The starting design is a nanobody directed at an S-protein homolog from Cucurbitaceae. Every structure and binding outcome here is a computed prediction, and none comes from an assay.

Target: MVKAVNLAIKELNLGSYRQWPGSHWQVTIRNYLKGSANLTVHCKSKDDDLGEHVIEFRGRYEWKFKENFWQTTLFWCNFKSMYGHASGEVFWPEKSDWLAYRCDFSNCIWVARGDQGIYLAHVPQRTFELKYRWQK

Starting nanobody: QVQLQESGGGLVQAGGSLRLSCAVSGITVSDYLMYWYRQAPGKQRELVAIILRDGSTDYADSAKGRFTISRDNTKNTVYLQMDNLKPEDTAVYYCNAKRPGLNYWGQGTQVTVSS

Numbering is sequential along each chain. The binder gathers Leu33 and Tyr35 of CDR1, Leu47 of the framework, and Ile50 and Asp58 of CDR2 around the target's Tyr101. Binder Arg53 and Lys98 form salt bridges with target Asp97 and Asp104, respectively, while CDR3 lies against target Trp20 and Phe105. Each candidate is compared with the parent, the best design so far.

## Candidate 1

Asp58Asn alters a CDR2 residue that rests against target Tyr101 and hydrogen-bonds to it and to Gln125. The candidate is expected to be a weaker binder, and its placement is uncertain. Asparagine keeps the shape but loses the charge, which suggests that these bonds favor a carboxylate acceptor.

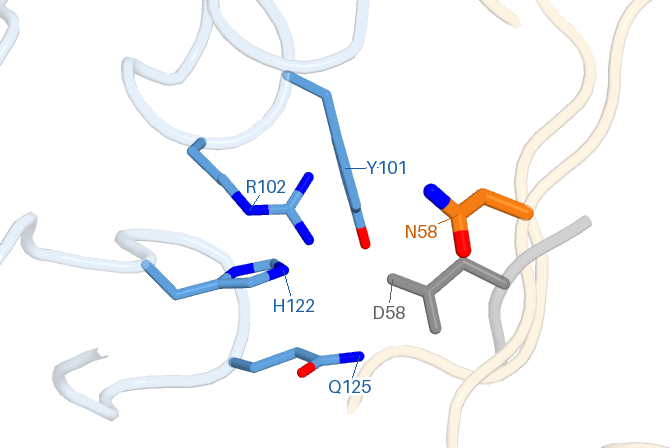
Asp58Asn with target Tyr101, Arg102, His122 and Gln125, showing the old side chain in gray, the new in orange and the target in blue. Each close-up shows one of several predicted models, with close polar atoms joined by dashes; the discussion ignores those that don't recur across predictions.

## Candidate 2

Asp31Asn changes a CDR1 residue with no lasting target contact, and Asn103Asp a CDR3 residue lying against target Trp20. A weaker binder is expected, with no reliable pose. Charge may sit poorly beside the indole ring, but either mutation could be responsible.

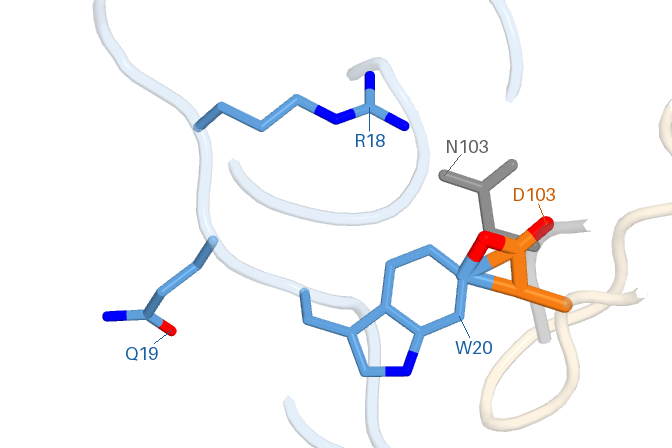
Asn103Asp near target Arg18, Gln19 and Trp20.

## Candidate 3

Asp31Asn now appears alone, at a position clear of the target. This is expected to be a weaker binder, and it cannot be placed with confidence. Contacts do not explain the result, but it shows that Asn103Asp need not account for the previous loss.

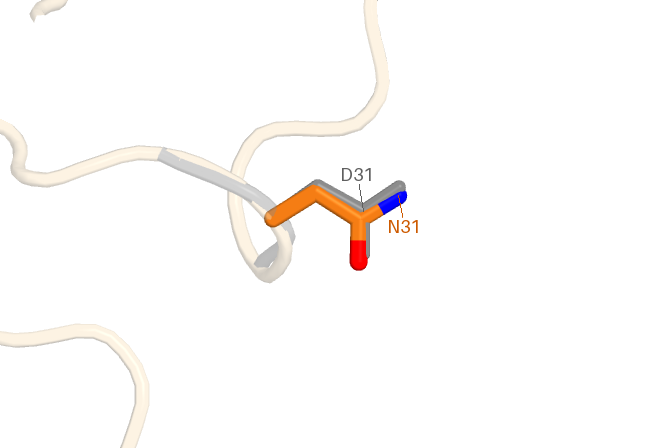
Asp31Asn overlaid on the parent's pose, with no target residue close enough to draw.

## Candidate 4

Ile50Gly removes a CDR2 side chain that presses against target Tyr101. The expectation is a weaker binder. No dependable pose emerges; glycine probably leaves the ring unsupported and may loosen the binder's strand.

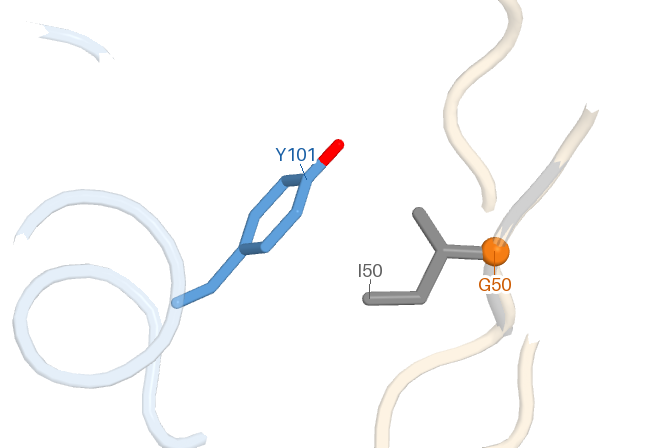
Ile50Gly overlaid on the parent's pose, beside target Tyr101.

## Candidate 5

Leu33Pro, Leu52Phe and Asn103Phe come together. Leu33 meets target Asp97, Tyr101 and Phe105, Leu52 grazes Ser96 and Tyr101, and Asn103 touches Trp20. The combination is expected to be a weaker binder, with its pose unresolved. Proline could distort CDR1, or the added rings could crowd the interface.

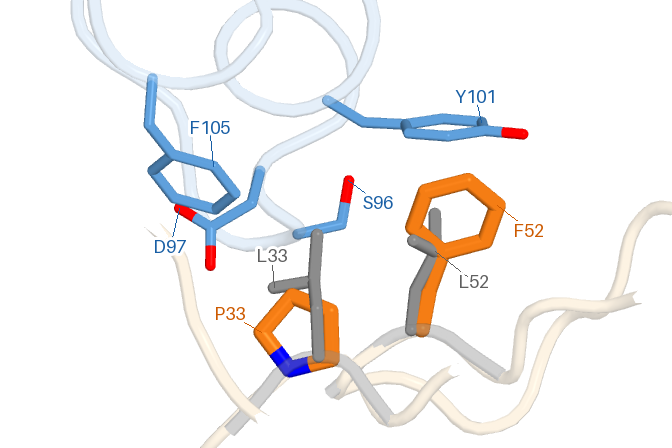
Leu33Pro and Leu52Phe overlaid on the parent's pose, near target Ser96, Asp97, Tyr101 and Phe105.

## Candidate 6

Tyr59Leu changes a CDR2 residue whose backbone hydrogen-bonds to target Gln125. Lys98Leu replaces the CDR3 lysine that pairs with target Asp104 and lies along Trp20 and Phe105. A weaker binder is expected here, of uncertain placement. Leucine cannot form the salt bridge, a plausible but unisolated cause.

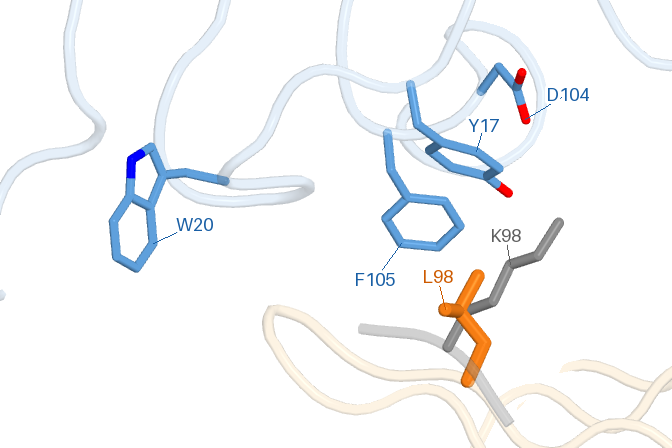
Lys98Leu with target Tyr17, Trp20, Asp104 and Phe105.

## Candidate 7

Asp54Asn alters a CDR2 residue that brushes target Ser96, and Asn103Leu revisits the neighbor of target Trp20. The pair is expected to give a weaker binder and yields no trustworthy pose. Charged, aromatic and aliphatic replacements at binder position 103 have all accompanied losses, though never alone.

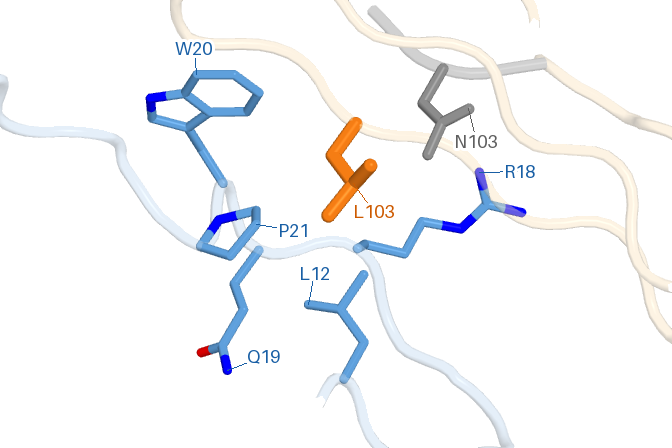
Asn103Leu near target Arg18, Gln19, Trp20 and Pro21.

## Candidate 8

Pro100Tyr replaces a CDR3 proline resting on target Phe105. The candidate is expected to be a much stronger binder and becomes the parent.

The pose shifts: Tyr100 settles against target Trp25, and framework Gln44 gains a hydrogen bond to target Ser16. Removing proline frees the backbone, which may let the loop reach this new surface.

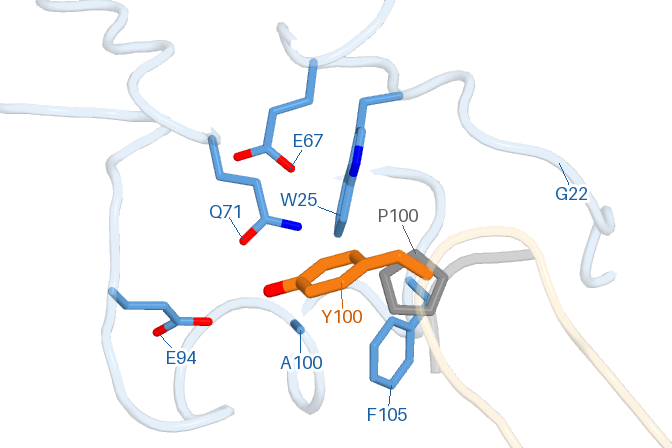
Pro100Tyr among target Gly22, Trp25, Glu67 and Phe105.

## Candidate 9

Leu33Lys puts a charge where leucine meets target Asp97, Tyr101 and Phe105, while Tyr59Asn changes the residue whose backbone bonds to Gln125. A much weaker binder is expected, without a settled pose. Burying lysine against aromatic rings may cost more than nearby Asp97 can repay, although Asn59 could also contribute.

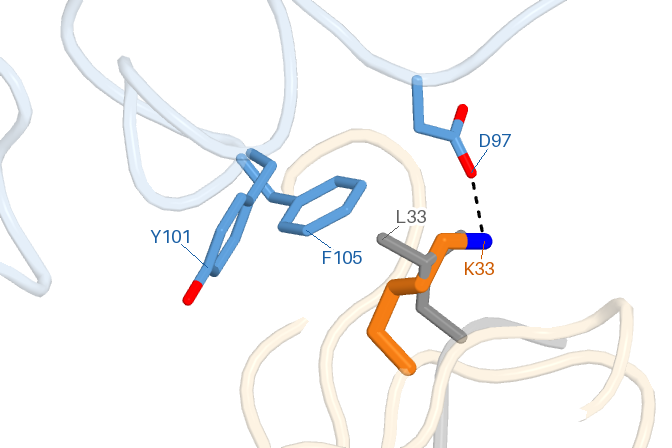
Leu33Lys with target Asp97, Tyr101 and Phe105.

## Candidate 10

Ile50Thr changes a neighbor of target Tyr101, Tyr59Ser the backbone partner of target Gln125, and Leu102Tyr a CDR3 residue without steady contact. This is expected to be a stronger binder, and all three mutations carry forward.

Thr50 keeps the contact with Tyr101 and adds a hydrogen bond to it. Ser59 preserves the backbone bond, and Tyr102 stays off the target. Binder Asp58 gains a hydrogen bond to target His122, while Gln44 loses its bond to Ser16. Threonine, branched like isoleucine but polar, plausibly suits a tyrosine partner, though credit cannot be assigned to one mutation.

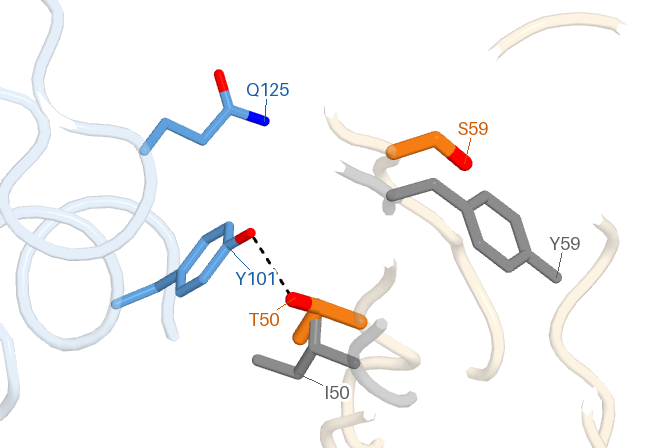
Ile50Thr and Tyr59Ser with target Tyr101 and Gln125.

## Candidate 11

Tyr35Gly removes a CDR1 ring that leans on target Tyr101. The result is expected to be a much weaker binder. Gly35 makes no lasting contact, and binder Leu33 loses touch with target Asp97. The ring therefore seems both to support Tyr101 and to help position its own neighbors.

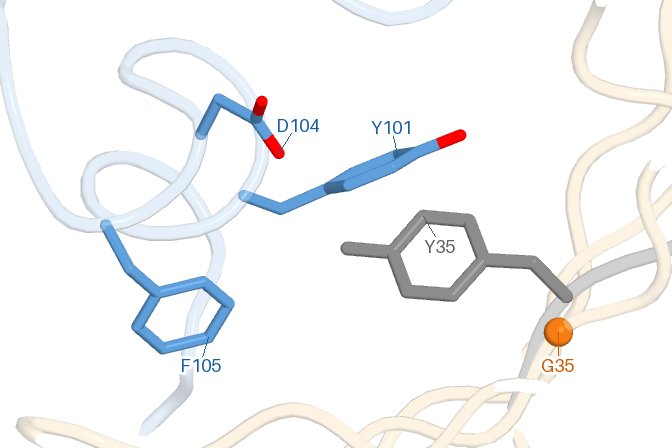
Tyr35Gly near target Tyr101, Asp104 and Phe105.

## Candidate 12

Asp31Asn returns on the current parent, where Asp31 still lies away from the target. The candidate is expected to be about as strong a binder, and the parent stays. Asn31 makes no steady contact either. The contrast with candidate 3 suggests that a mutation's effect can depend on its background.

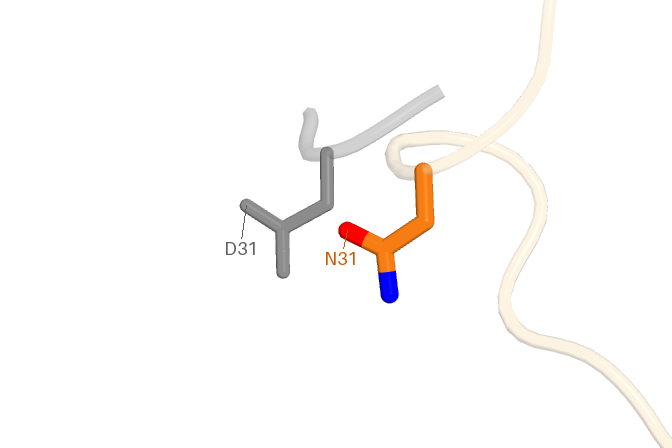
Asp31Asn, with no target residue within drawing range.

## Candidate 13

Leu52Tyr, Ser59Glu and Lys98Gln are combined. Leu52 now rests on target Tyr101, Ser59 bonds to Gln125 through its backbone, and Lys98 pairs with Asp104 while touching Phe105. A much weaker binder is expected, and its orientation is unclear. The lost salt bridge, crowding at position 52 and the new charge at 59 are all possible causes.

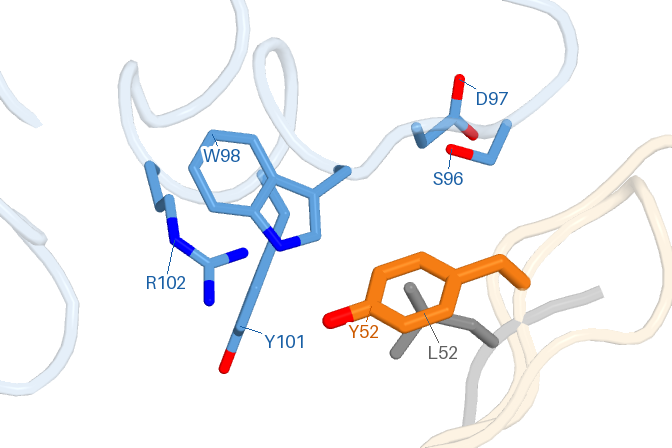
Leu52Tyr near target Ser96, Asp97, Trp98, Tyr101 and Arg102.

## Candidate 14

Leu33Trp enlarges the residue touching target Asp97, Tyr101 and Phe105. Asp58Gln replaces the hydrogen-bond partner of Tyr101, His122 and Gln125, and Ser59Tyr restores the original residue beside Gln125. Together they are expected to make a much weaker binder, with no convincing pose. Tyr59 was tolerated earlier, so suspicion falls on tryptophan's bulk or the missing carboxylate.

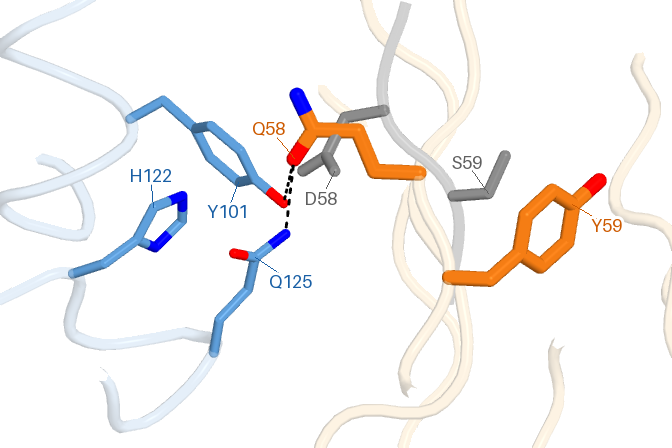
Asp58Gln and Ser59Tyr with target Tyr101, His122 and Gln125.

## Candidate 15

Tyr35Phe removes a hydroxyl beside target Tyr101, Arg53Ile replaces the CDR2 salt-bridge partner of Asp97, and Ser59Thr alters the backbone partner of Gln125. The expectation is a much weaker binder, which cannot be positioned reliably. Losing the charge pair is the most drastic chemical change, but the subtler mutations may matter too.

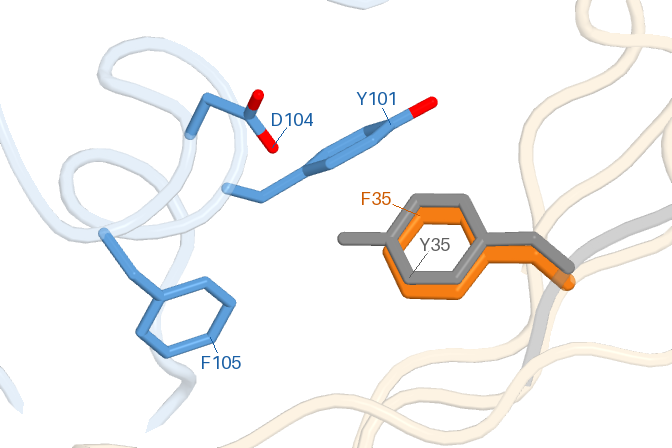
Tyr35Phe with target Tyr101, Asp104 and Phe105.

## Candidate 16

Leu33Lys and Asp58Ile change two residues flanking target Tyr101, the second also bonded to His122 and Gln125. Arg99Val shortens a CDR3 residue lying against target Phe105. This is expected to be a much weaker binder, with a doubtful pose. Placing charge at a nonpolar contact while removing it from a polar one probably mismatches both, and valine's part is unknown.

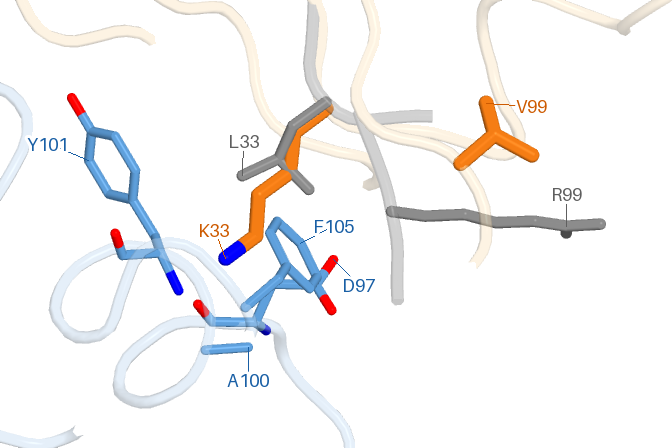
Leu33Lys and Arg99Val overlaid on the parent's pose, near target Asp97, Tyr101 and Phe105.

## Candidate 17

Arg99Ala trims the residue against target Phe105. Tyr100Thr replaces a ring that, in this parent, touches target Ser23, Trp25 and Phe105 and hydrogen-bonds to the backbone of Ser23 and His24. The candidate is expected to be a stronger binder, and both mutations are kept.

Ala99 only skims Phe105, while Thr100 stays against Ser23 and Trp25. Binder Gln44 leaves target Arg126 and hydrogen-bonds to Asn13, and Asp58 loses its bond to His122. These contacts do not readily explain the gain. Smaller side chains may let CDR3 settle more easily, and reaching Trp25 evidently needs no aromatic ring.

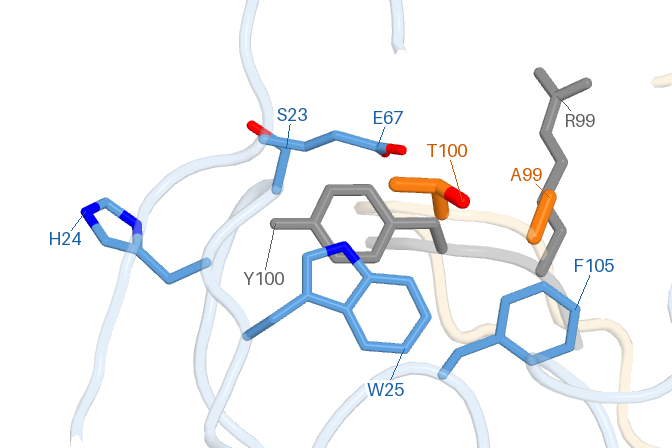
Arg99Ala and Tyr100Thr with target Ser23, His24, Trp25 and Phe105.

## The final design

Candidate 17 is the best overall, carrying Ile50Thr, Tyr59Ser, Arg99Ala, Pro100Thr and Leu102Tyr relative to the start. It is expected to be a much stronger binder than the starting nanobody, and its interface is modelled with confidence.

Final sequence: QVQLQESGGGLVQAGGSLRLSCAVSGITVSDYLMYWYRQAPGKQRELVATILRDGSTDSADSAKGRFTISRDNTKNTVYLQMDNLKPEDTAVYYCNAKATGYNYWGQGTQVTVSS

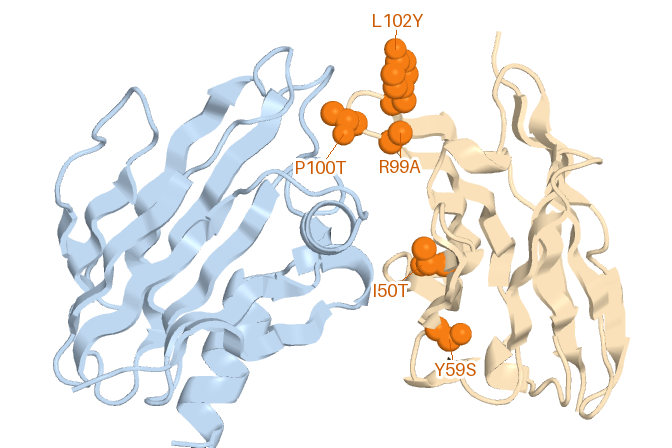
The final complex, with the target pale blue, the binder pale orange and side chains that differ from the start as orange spheres.

## What the target wants

The predictions favor a binder that surrounds the target's helical Tyr101, with leucines at binder positions 33 and 52, tyrosine at 35, and hydrogen-bonding Thr50 and Asp58. Target Gln125 pairs with Asp58 and the backbone of position 59, where serine serves well. Binder Arg53 and Lys98 supply positive charges for the target's loop residues Asp97 and Asp104. In CDR3, tyrosine or threonine at 100 reaches target Trp25, and the favored combination is the compact Ala99 with Thr100.

The clearest things to avoid, each tested singly, are glycine at 35 or 50, asparagine at 58 and proline at 100. The predictions also disfavor charge, proline or bulk at 33, aromatic rings at 52, and loss of either salt bridge, although that evidence comes only from combined mutations.